The target was tRNA(adenine(34)) deaminase from Galdieria.

Target sequence: MSNDRDFQRMRLALTQARRALQLGEVPIGCIIFSEKGEVLARSGNRCNELINSTRHAELEALQVSRLLLGETFHSEIQKAELFVTCEPCIMCAGALLTVGIRRVVFGCRNDRFGGCGSVLELNDGSCGLPEGGKPFDCIGGILEEESIALLRLFYEGPNPNAPRPKKKNRKNKQASLEPSFTTEIS

Starting nanobody, numbered sequentially along the chain: QVKLQQSGGGLVQPGGSLRLSCAASESISGPNLWGWYRQAPGNQRELVATILNNGRAAYADSVKGRFTISRDNAKNTVYLQMNNLEPGDTAVYYCNLWVLLSPDESLDYWGQGTQVTVSS

This is the structural model for those sequences.
């Protein structure tokens, strides 16, 4: 039951990612839910639209939530859950610690910049906490193949046949840390 | 109102091939994304393959190299060619069409589902 809820909520975040894709943004989507399950924010990546490299989906969603909740933001966000299609980067993870989000669920890993386990593990407080910050529960891998597929659509040209040619083994302990690329059919 | 009609599927031996089709009842204008999903009993519906208007495609790792998604814009139809099928590919397969109507509004359409069974 709670696992089914996480999948349903990640599907809603993936809708935001698809909208970002069609609008020319990196296809990352985010939704924040209150303790009672109400949507506090929906957002996608808007870096290109706003010409601002710090306008990731998570930060947009936090801003929307703040405007909606006003003076109750601090108390309500600490009970809220955030769903994002890609692992929060270090900057976003830091912001999430600072506002005290209760729980973060993500799709695929962010091997290059991830702050929730890939590059740093900020979520559990092991790298130190900002003043007033709190660790948050963090779960990845929810619908991660769909998240990865959308990123591949954005970054790869259409050759809709066969997987990509073999990658060089630059990261021999890599496993699933780096996005896999699929060659489209030619 | 768009309706999606699926065809294809069935029972096949391991190593065999099937082709799934999904036709939309009318032309699709504007930004869209076709997809094939599958659901085995007790599992969540998962993405298999997806394709943009311009033919860019992406695949789940479990099917890459074996499955091929394609679309025929003149027939408003998406296809899934499934080769070298394995028992783990047994599932109900659903086509999906996602359409962006405006920056703030989108619609999902789903086909009725087609059973694919791979058994020795």
């Amino acid at each position: 039951m709670s696992n089914d809820r996480d999948f349903q909520r990640m599907r809603l975040a993936l809708t935001q990612a698809r909208r970002a894709l069609q609008l020319g943004e990196v296809p990352i989507g985010c939704i924040i839910f209150s303790e009672k399950g109400e949507v506090l924010a929906r957002s996608g990546n808007r870096c290109n639209e706003l010409i601002n490299s710090t306008r990731h989906a998570e930060l947009e969603a936090l801003q929307v939530s703040r405007l909606l909740l006003g003076e109750t933001f601090h108390s309500e966000i600490q009970k809220a859950e955030l769903f994002v299609t890609c692992e929060p980067c270090i900057m976003c993870a830091g912001a999430l610690l600072t506002v005290g989000i209760r729980r973060v669920v993500f799709g695929c890993r962010n091997d290059r910049f991830g702050g929730c386990g890939s590059v740093l593990e900020l979520n559990d407080g092991s790298c130190g906490l900002p003043e007033g910050g709190k660790p948050f529960d963090c779960i990845g891998g929810i619908l991660e193949e769909e998240s990865i597929a959308l990123l591949r659509l954005f970054y790869e040209g259409p050759n809709p046949n066969a997987p990509r040619p073999k990658k060089k083994n630059r990261k021999n302990k890599q496993a699933s840390l780096e996005p896999s690329f699929t060659t489209e059919i030619s | 109102q768009v309706k999606l009609q699926q065809s294809g599927g069935g029972l096949v031996q391991p190593g065999g091939s099937l082709r799934l089709s999904c036709a939309a009842s009318e032309s699709i204008s504007g930004p869209n994304l076709w997809g094939w999903y599958r659901q085995a009993p007790g599992n969540q519906r998962e993405l298999v393959a997806t394709i943009l208007n311009n033919g860019r495609a992406a695949y789940a790792d479990s099917v890459k190299g074996r499955f091929t998604i394609s679309r025929d814009n003149a027939k408003n139809t998406v296809y899934l060619q499934m080769n070298n099928l394995e028992p783990g590919d047994t599932a109900v397969y659903y086509c999906n069409l996602w359409v962006l109507l405006s920056p703030d509004e989108s619609l999902d359409y789903w086909g009725q589902g087609t059973q694919v069974t791979v058994s020795s």

Every structure and binding outcome here was computed, and none was measured.

The first replacement was Y59S, in the binder's CDR2, where the tyrosine's backbone made a hydrogen bond to the target's R152. The predicted consequence was impaired binding. The variant had no reliable pose, so its contacts could not be read. Serine offers the same backbone, which suggests that the aromatic ring mattered indirectly, perhaps by supporting this stretch of the nanobody. The starting design remained the current lead.

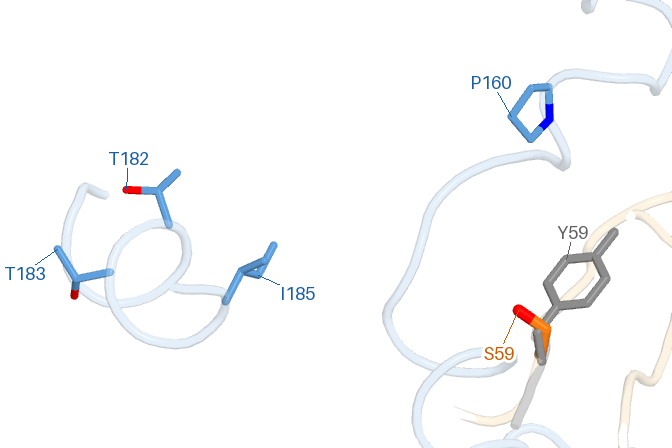
Y59S with target residues P160, T182, T183 and I185; in the close-ups, the old side chain is gray, the new one orange and the target's residues blue. Throughout, dashed lines are the polar contacts of just the one model drawn; the text counts only contacts that most of the models share.

Next came L52V and D104N together. In CDR2, L52 rested against the target's L153, and in CDR3, D104 formed a salt bridge with the target's R19. This variant looked like a much worse binder than the current lead in the predictions, and both replacements were dropped. No dependable pose emerged. Valine has less reach than leucine, and asparagine lacks aspartate's charge, so either could have loosened a contact, but their effects could not be separated.

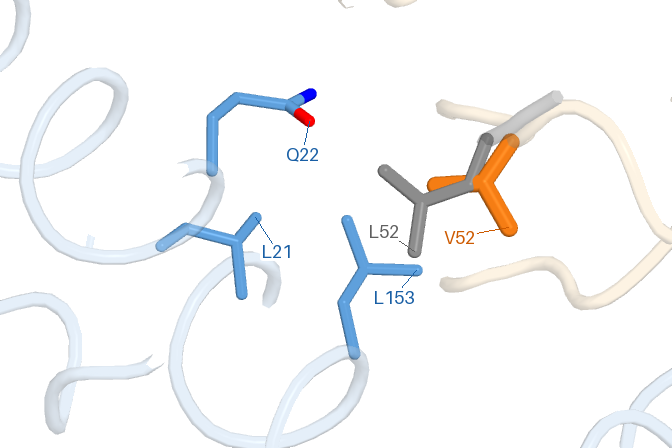
L52V, laid onto the earlier design's pose, with target residues L21, Q22 and L153.

R56V changed a CDR2 arginine that lay against the target's L153 and E156 and hydrogen-bonded to their backbone. The modelling suggested that this variant bound less strongly than the current lead, and R56 stayed. The nanobody could not be placed on the target with any certainty. Valine is short and has no side-chain hydrogen-bond donor, so it probably could neither reach nor satisfy those backbone groups.

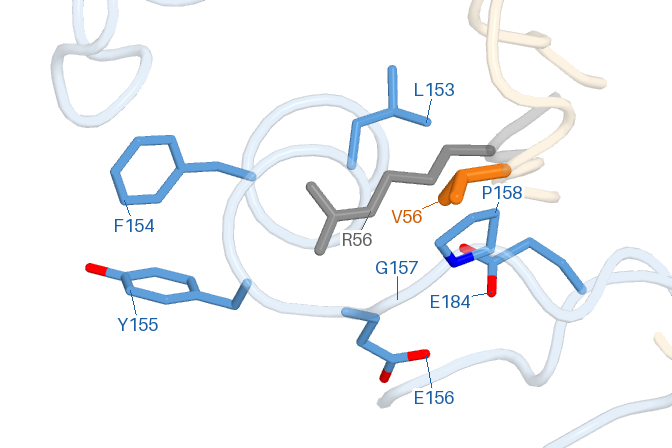
R56V, laid onto the earlier design's pose, with the target's L153 through P158 and E184.

Elsewhere in CDR2, T50F put a phenylalanine in place of a threonine that touched only the target's L153. Predicted binding was greatly enhanced, and this variant became the current lead.

The new ring lay against E146, A149, L150 and L153, along one face of a target helix. That patch is largely nonpolar, and a broad hydrophobic side chain probably covered it far better than a small polar one. The pose shifted as well. In CDR3, S106 gained a hydrogen bond to the target's R19, while P103 lost its backbone hydrogen bond to that arginine and D104 lost its salt bridge.

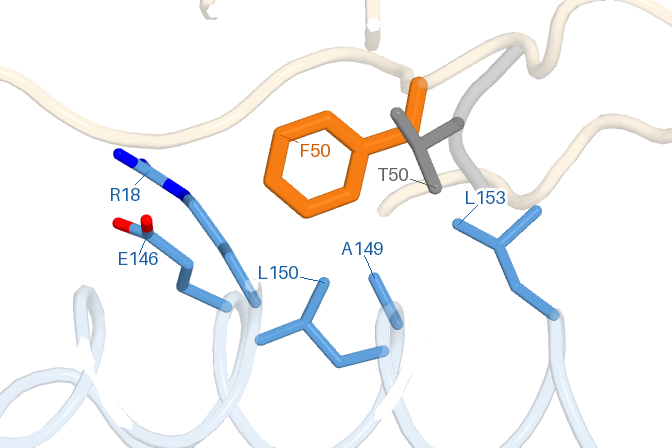
T50F with target residues R18, E146, A149, L150 and L153.

D108E lengthened a CDR3 aspartate that had no consistent contact with the target. Binding was predicted to suffer, so the replacement was not kept. The glutamate did form a salt bridge with the target's R18, and the binder's L100 picked up the target's L23, but a backbone hydrogen bond from the binder's D104 to R19 disappeared. The contacts did not clearly explain the result, though they showed that a new salt bridge need not improve a prediction.

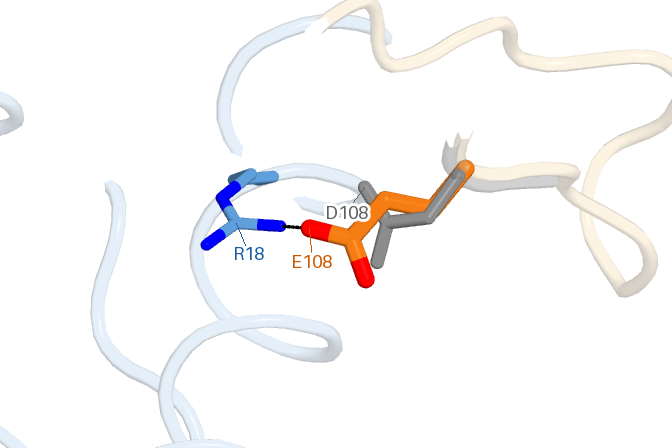
D108E with the target's R18, the old binder laid onto the new pose.

In the same loop, E105G removed the side chain of a glutamate that only grazed the target's R19. In the predictions, the variant looked like a far worse binder than the current lead, and it was set aside. It had no trustworthy pose. So faint a contact hardly accounted for the drop. Glycine may have made CDR3 too flexible, or the lost negative charge may have mattered near the target's arginines.

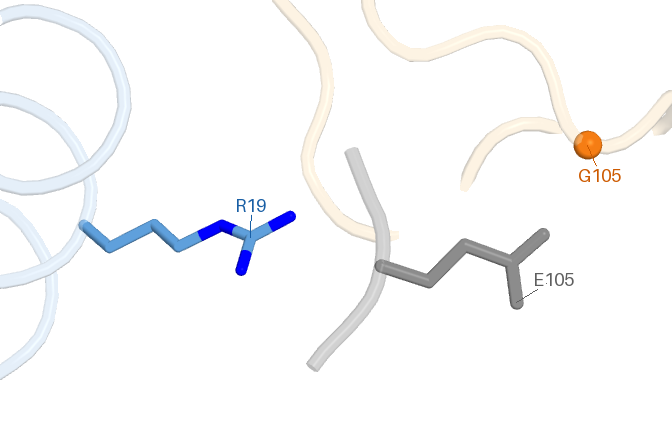
E105G, laid onto the earlier design's pose, with the target's R19.

F50Y added a hydroxyl to the CDR2 ring that covered the target's E146, A149, L150 and L153. It seemed from the modelling that this variant bound much less strongly than the current lead, so F50 was retained. The nanobody took up a different pose, in which the tyrosine had no lasting contact with the target. A polar tip may have been hard to accommodate where the plain ring fitted.

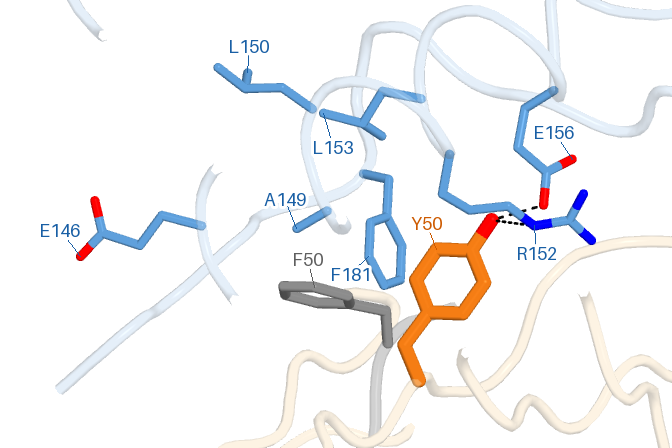
F50Y with target residues including E146, A149, L150, R152 and L153.

The next variant combined A57T in CDR2 with S106D in CDR3. The alanine just brushed the target's L153, and the serine hydrogen-bonded to the target's R19. Computed binding was enhanced, and both replacements were carried forward in a new current lead.

D106 formed a salt bridge with R19, while T57 only skimmed L153 and E156, and the binder's R56 stopped packing against L153. Giving an arginine a charged partner in place of a neutral one was a plausible source of the gain. Neither replacement was tried alone, however, so neither could take the credit.

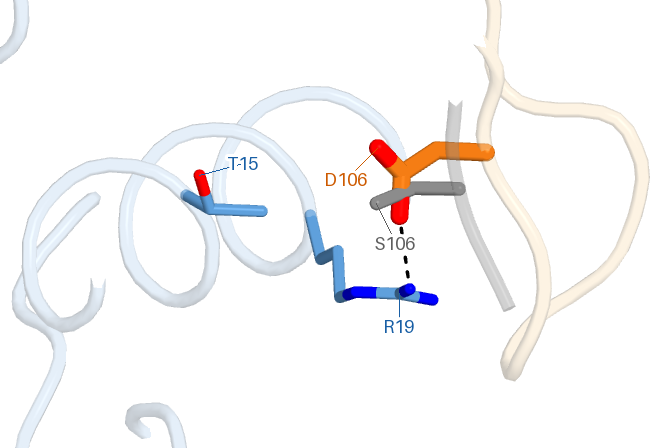
S106D with target residues T15 and R19.

A58Q enlarged a CDR2 alanine that sat against the target's A149 and L153. The predicted result was a severe impairment of binding, and the alanine stayed. Glutamine kept those neighbours and also touched R152, but the pose shifted. The binder's Y59 lost its backbone hydrogen bond to R152, and its L100 came away from the target's Q22. The likely trouble was space, with a longer side chain displacing the nanobody where a methyl group had let it sit close.

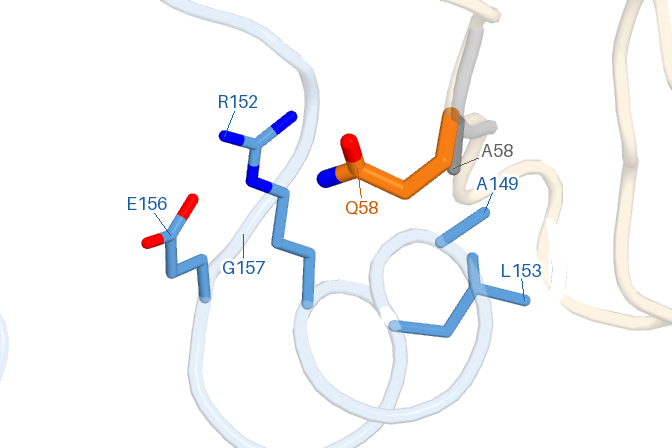
A58Q with target residues A149, R152, L153, E156 and G157, the old binder laid onto the new pose.

F50Y then returned, this time alongside T57 and D106, with the phenylalanine still covering the target's E146, A149, L150 and L153. The modelled variant looked like a worse binder than the current lead, and it was not kept.

Here the tyrosine preserved that packing and added hydrogen bonds to the target's R18 and E146, while the binder's R56 moved from the target's G157 to E156. Burying a hydroxyl means stripping away its water, and the new bonds may not have repaid that cost. In both backgrounds, the predictions preferred the ring without it.

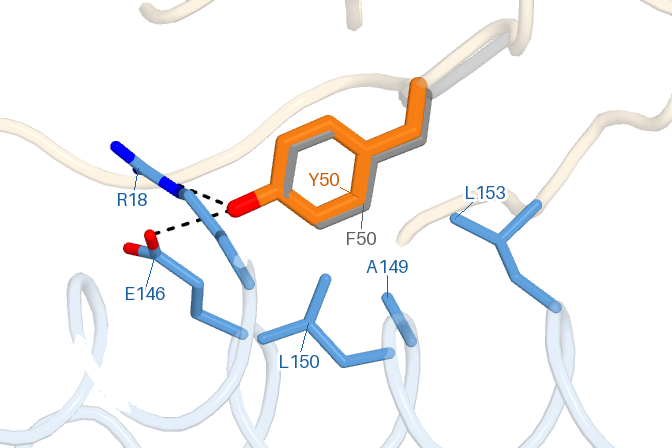
F50Y with target residues R18, E146, A149, L150 and L153.

L100P and D106L arrived together in CDR3, where the leucine leaned on the target's Q22 and the aspartate was paired with the target's R19. This variant was predicted to bind far less strongly than the current lead, and both replacements were discarded. No credible pose was found. Proline restricts the backbone and might have reshaped the loop, while leucine at 106 could not form a salt bridge. Either or both could have been responsible.

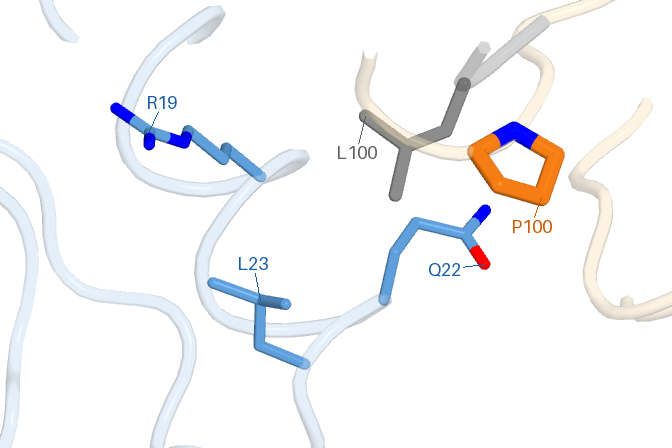
L100P with target residues R19, Q22 and L23.

R56K exchanged one positive CDR2 side chain for another. By now the arginine hydrogen-bonded to the backbone of the target's L153 and rested on G157. Predicted binding was essentially preserved, and the current lead kept its arginine. The lysine hydrogen-bonded to the backbone of L153 and E156 and lay against L153. Taken with the earlier valine, this suggested that the position needed a long, positive hydrogen-bond donor, and that either residue could serve.

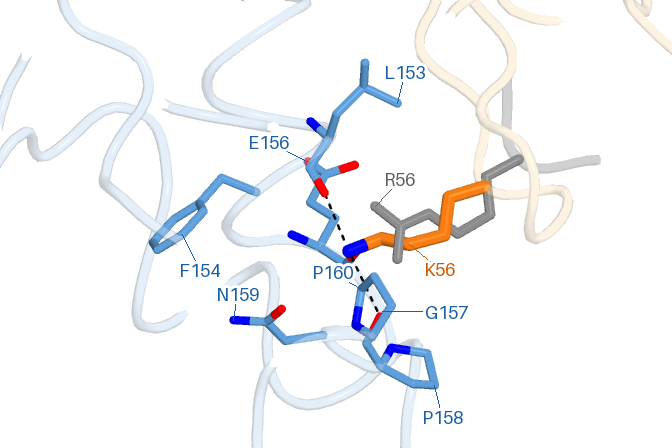
R56K with target residues L153, F154 and E156 through P160.

D104K reversed the charge of a CDR3 residue whose backbone hydrogen-bonded to the target's R19. No net effect on binding was predicted, and the replacement was not adopted. Lysine kept the same backbone bond. The aspartate's salt bridge had gone when F50 arrived, and D106 now paired with R19, which probably explained why the charge at 104 mattered so little in this background.

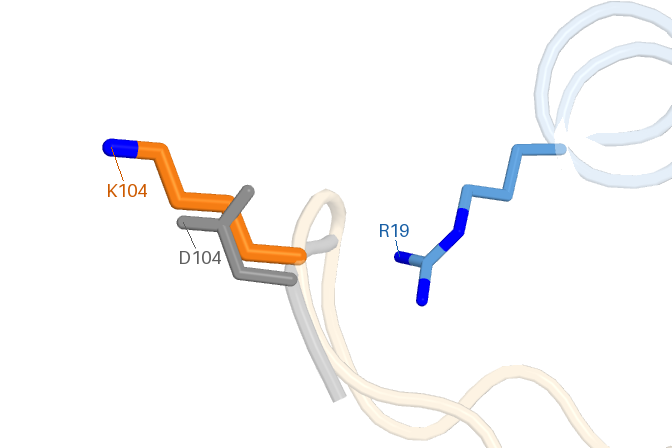
D104K with the target's R19.

Nearby in CDR3, S102R replaced a serine that made only glancing contact with the target's R19. The computed variant looked like neither a better nor a worse binder than the current lead, which stayed as it was. The arginine found no regular partner on the target, although the binder's R56 regained its packing against L153. Position 102 probably lay far enough toward the solvent to tolerate a large, charged side chain.

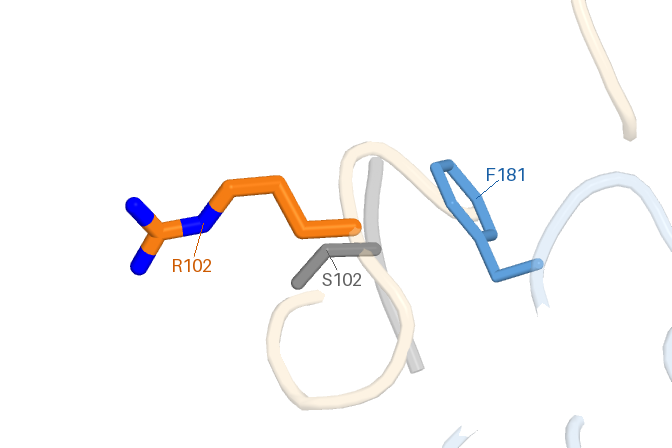
S102R with the target's F181, the old binder laid onto the new pose.

W98F trimmed a CDR3 tryptophan that lay across the target's R18, R19 and Q22. The modelling suggested that this variant bound more strongly than the current lead, and it took over that role.

Phenylalanine kept those contacts and added T15, on the same target helix. Elsewhere in the binder, N96 gained a hydrogen bond to R18, P103 settled against L23, and R56 packed against L153 again. The smaller ring may have let CDR3 fit the helix more closely while still covering the nonpolar stems of its long side chains.

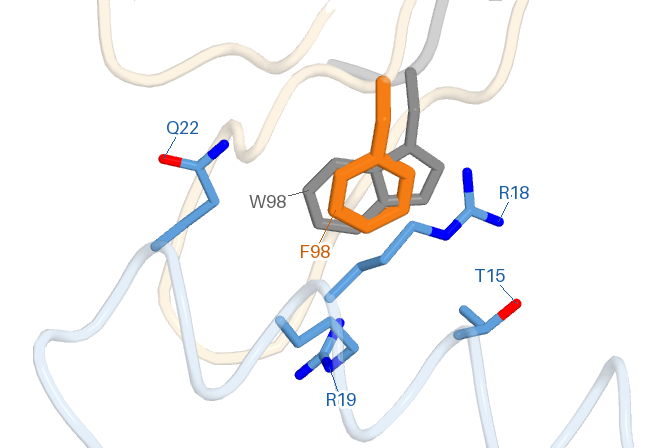
W98F with target residues T15, R18, R19 and Q22.

That variant was the best overall. It carried T50F, A57T, W98F and S106D, had a confidently modelled interface, and was predicted to bind far better than the starting design.

Final sequence: QVKLQQSGGGLVQPGGSLRLSCAASESISGPNLWGWYRQAPGNQRELVAFILNNGRTAYADSVKGRFTISRDNAKNTVYLQMNNLEPGDTAVYYCNLFVLLSPDEDLDYWGQGTQVTVSS

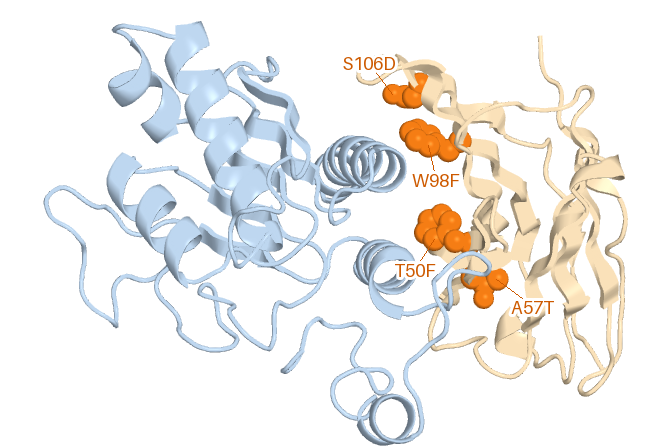
The whole final complex, with the target pale blue, the binder pale orange and the side chains that differ from the start as orange spheres.

For this target, the predictions favored a binder that gripped two helical surfaces. On the one running from E146 to L153, they favored CDR2 with a plain aromatic ring at 50, a small residue at 58, a long positive donor at 56 and tyrosine retained at 59. The binder's L52 also rested on L153. Framework residues contributed throughout, with Y37 and L47 on the target's E146, D61 paired with R152, and Q44 meeting D4, F7 and R11.

On the target helix spanning T15 to L23, the predictions favored phenylalanine over tryptophan at CDR3 position 98. The best design placed the nonpolar L100 and P103 against L23, and the acidic D106 and D108 opposite R19 and R18. Positions 102 and 104 tolerated a positive charge. The replacements to avoid, according to the predictions, were tyrosine at 50, valine at 56, glutamine at 58, serine at 59, glycine at 105 and glutamate at 108, along with the pairs L52V with D104N and L100P with D106L. Extra hydrogen bonds and salt bridges were no guarantee of a better prediction, and the largest single gain came from covering the target's nonpolar patch with a ring that fitted it.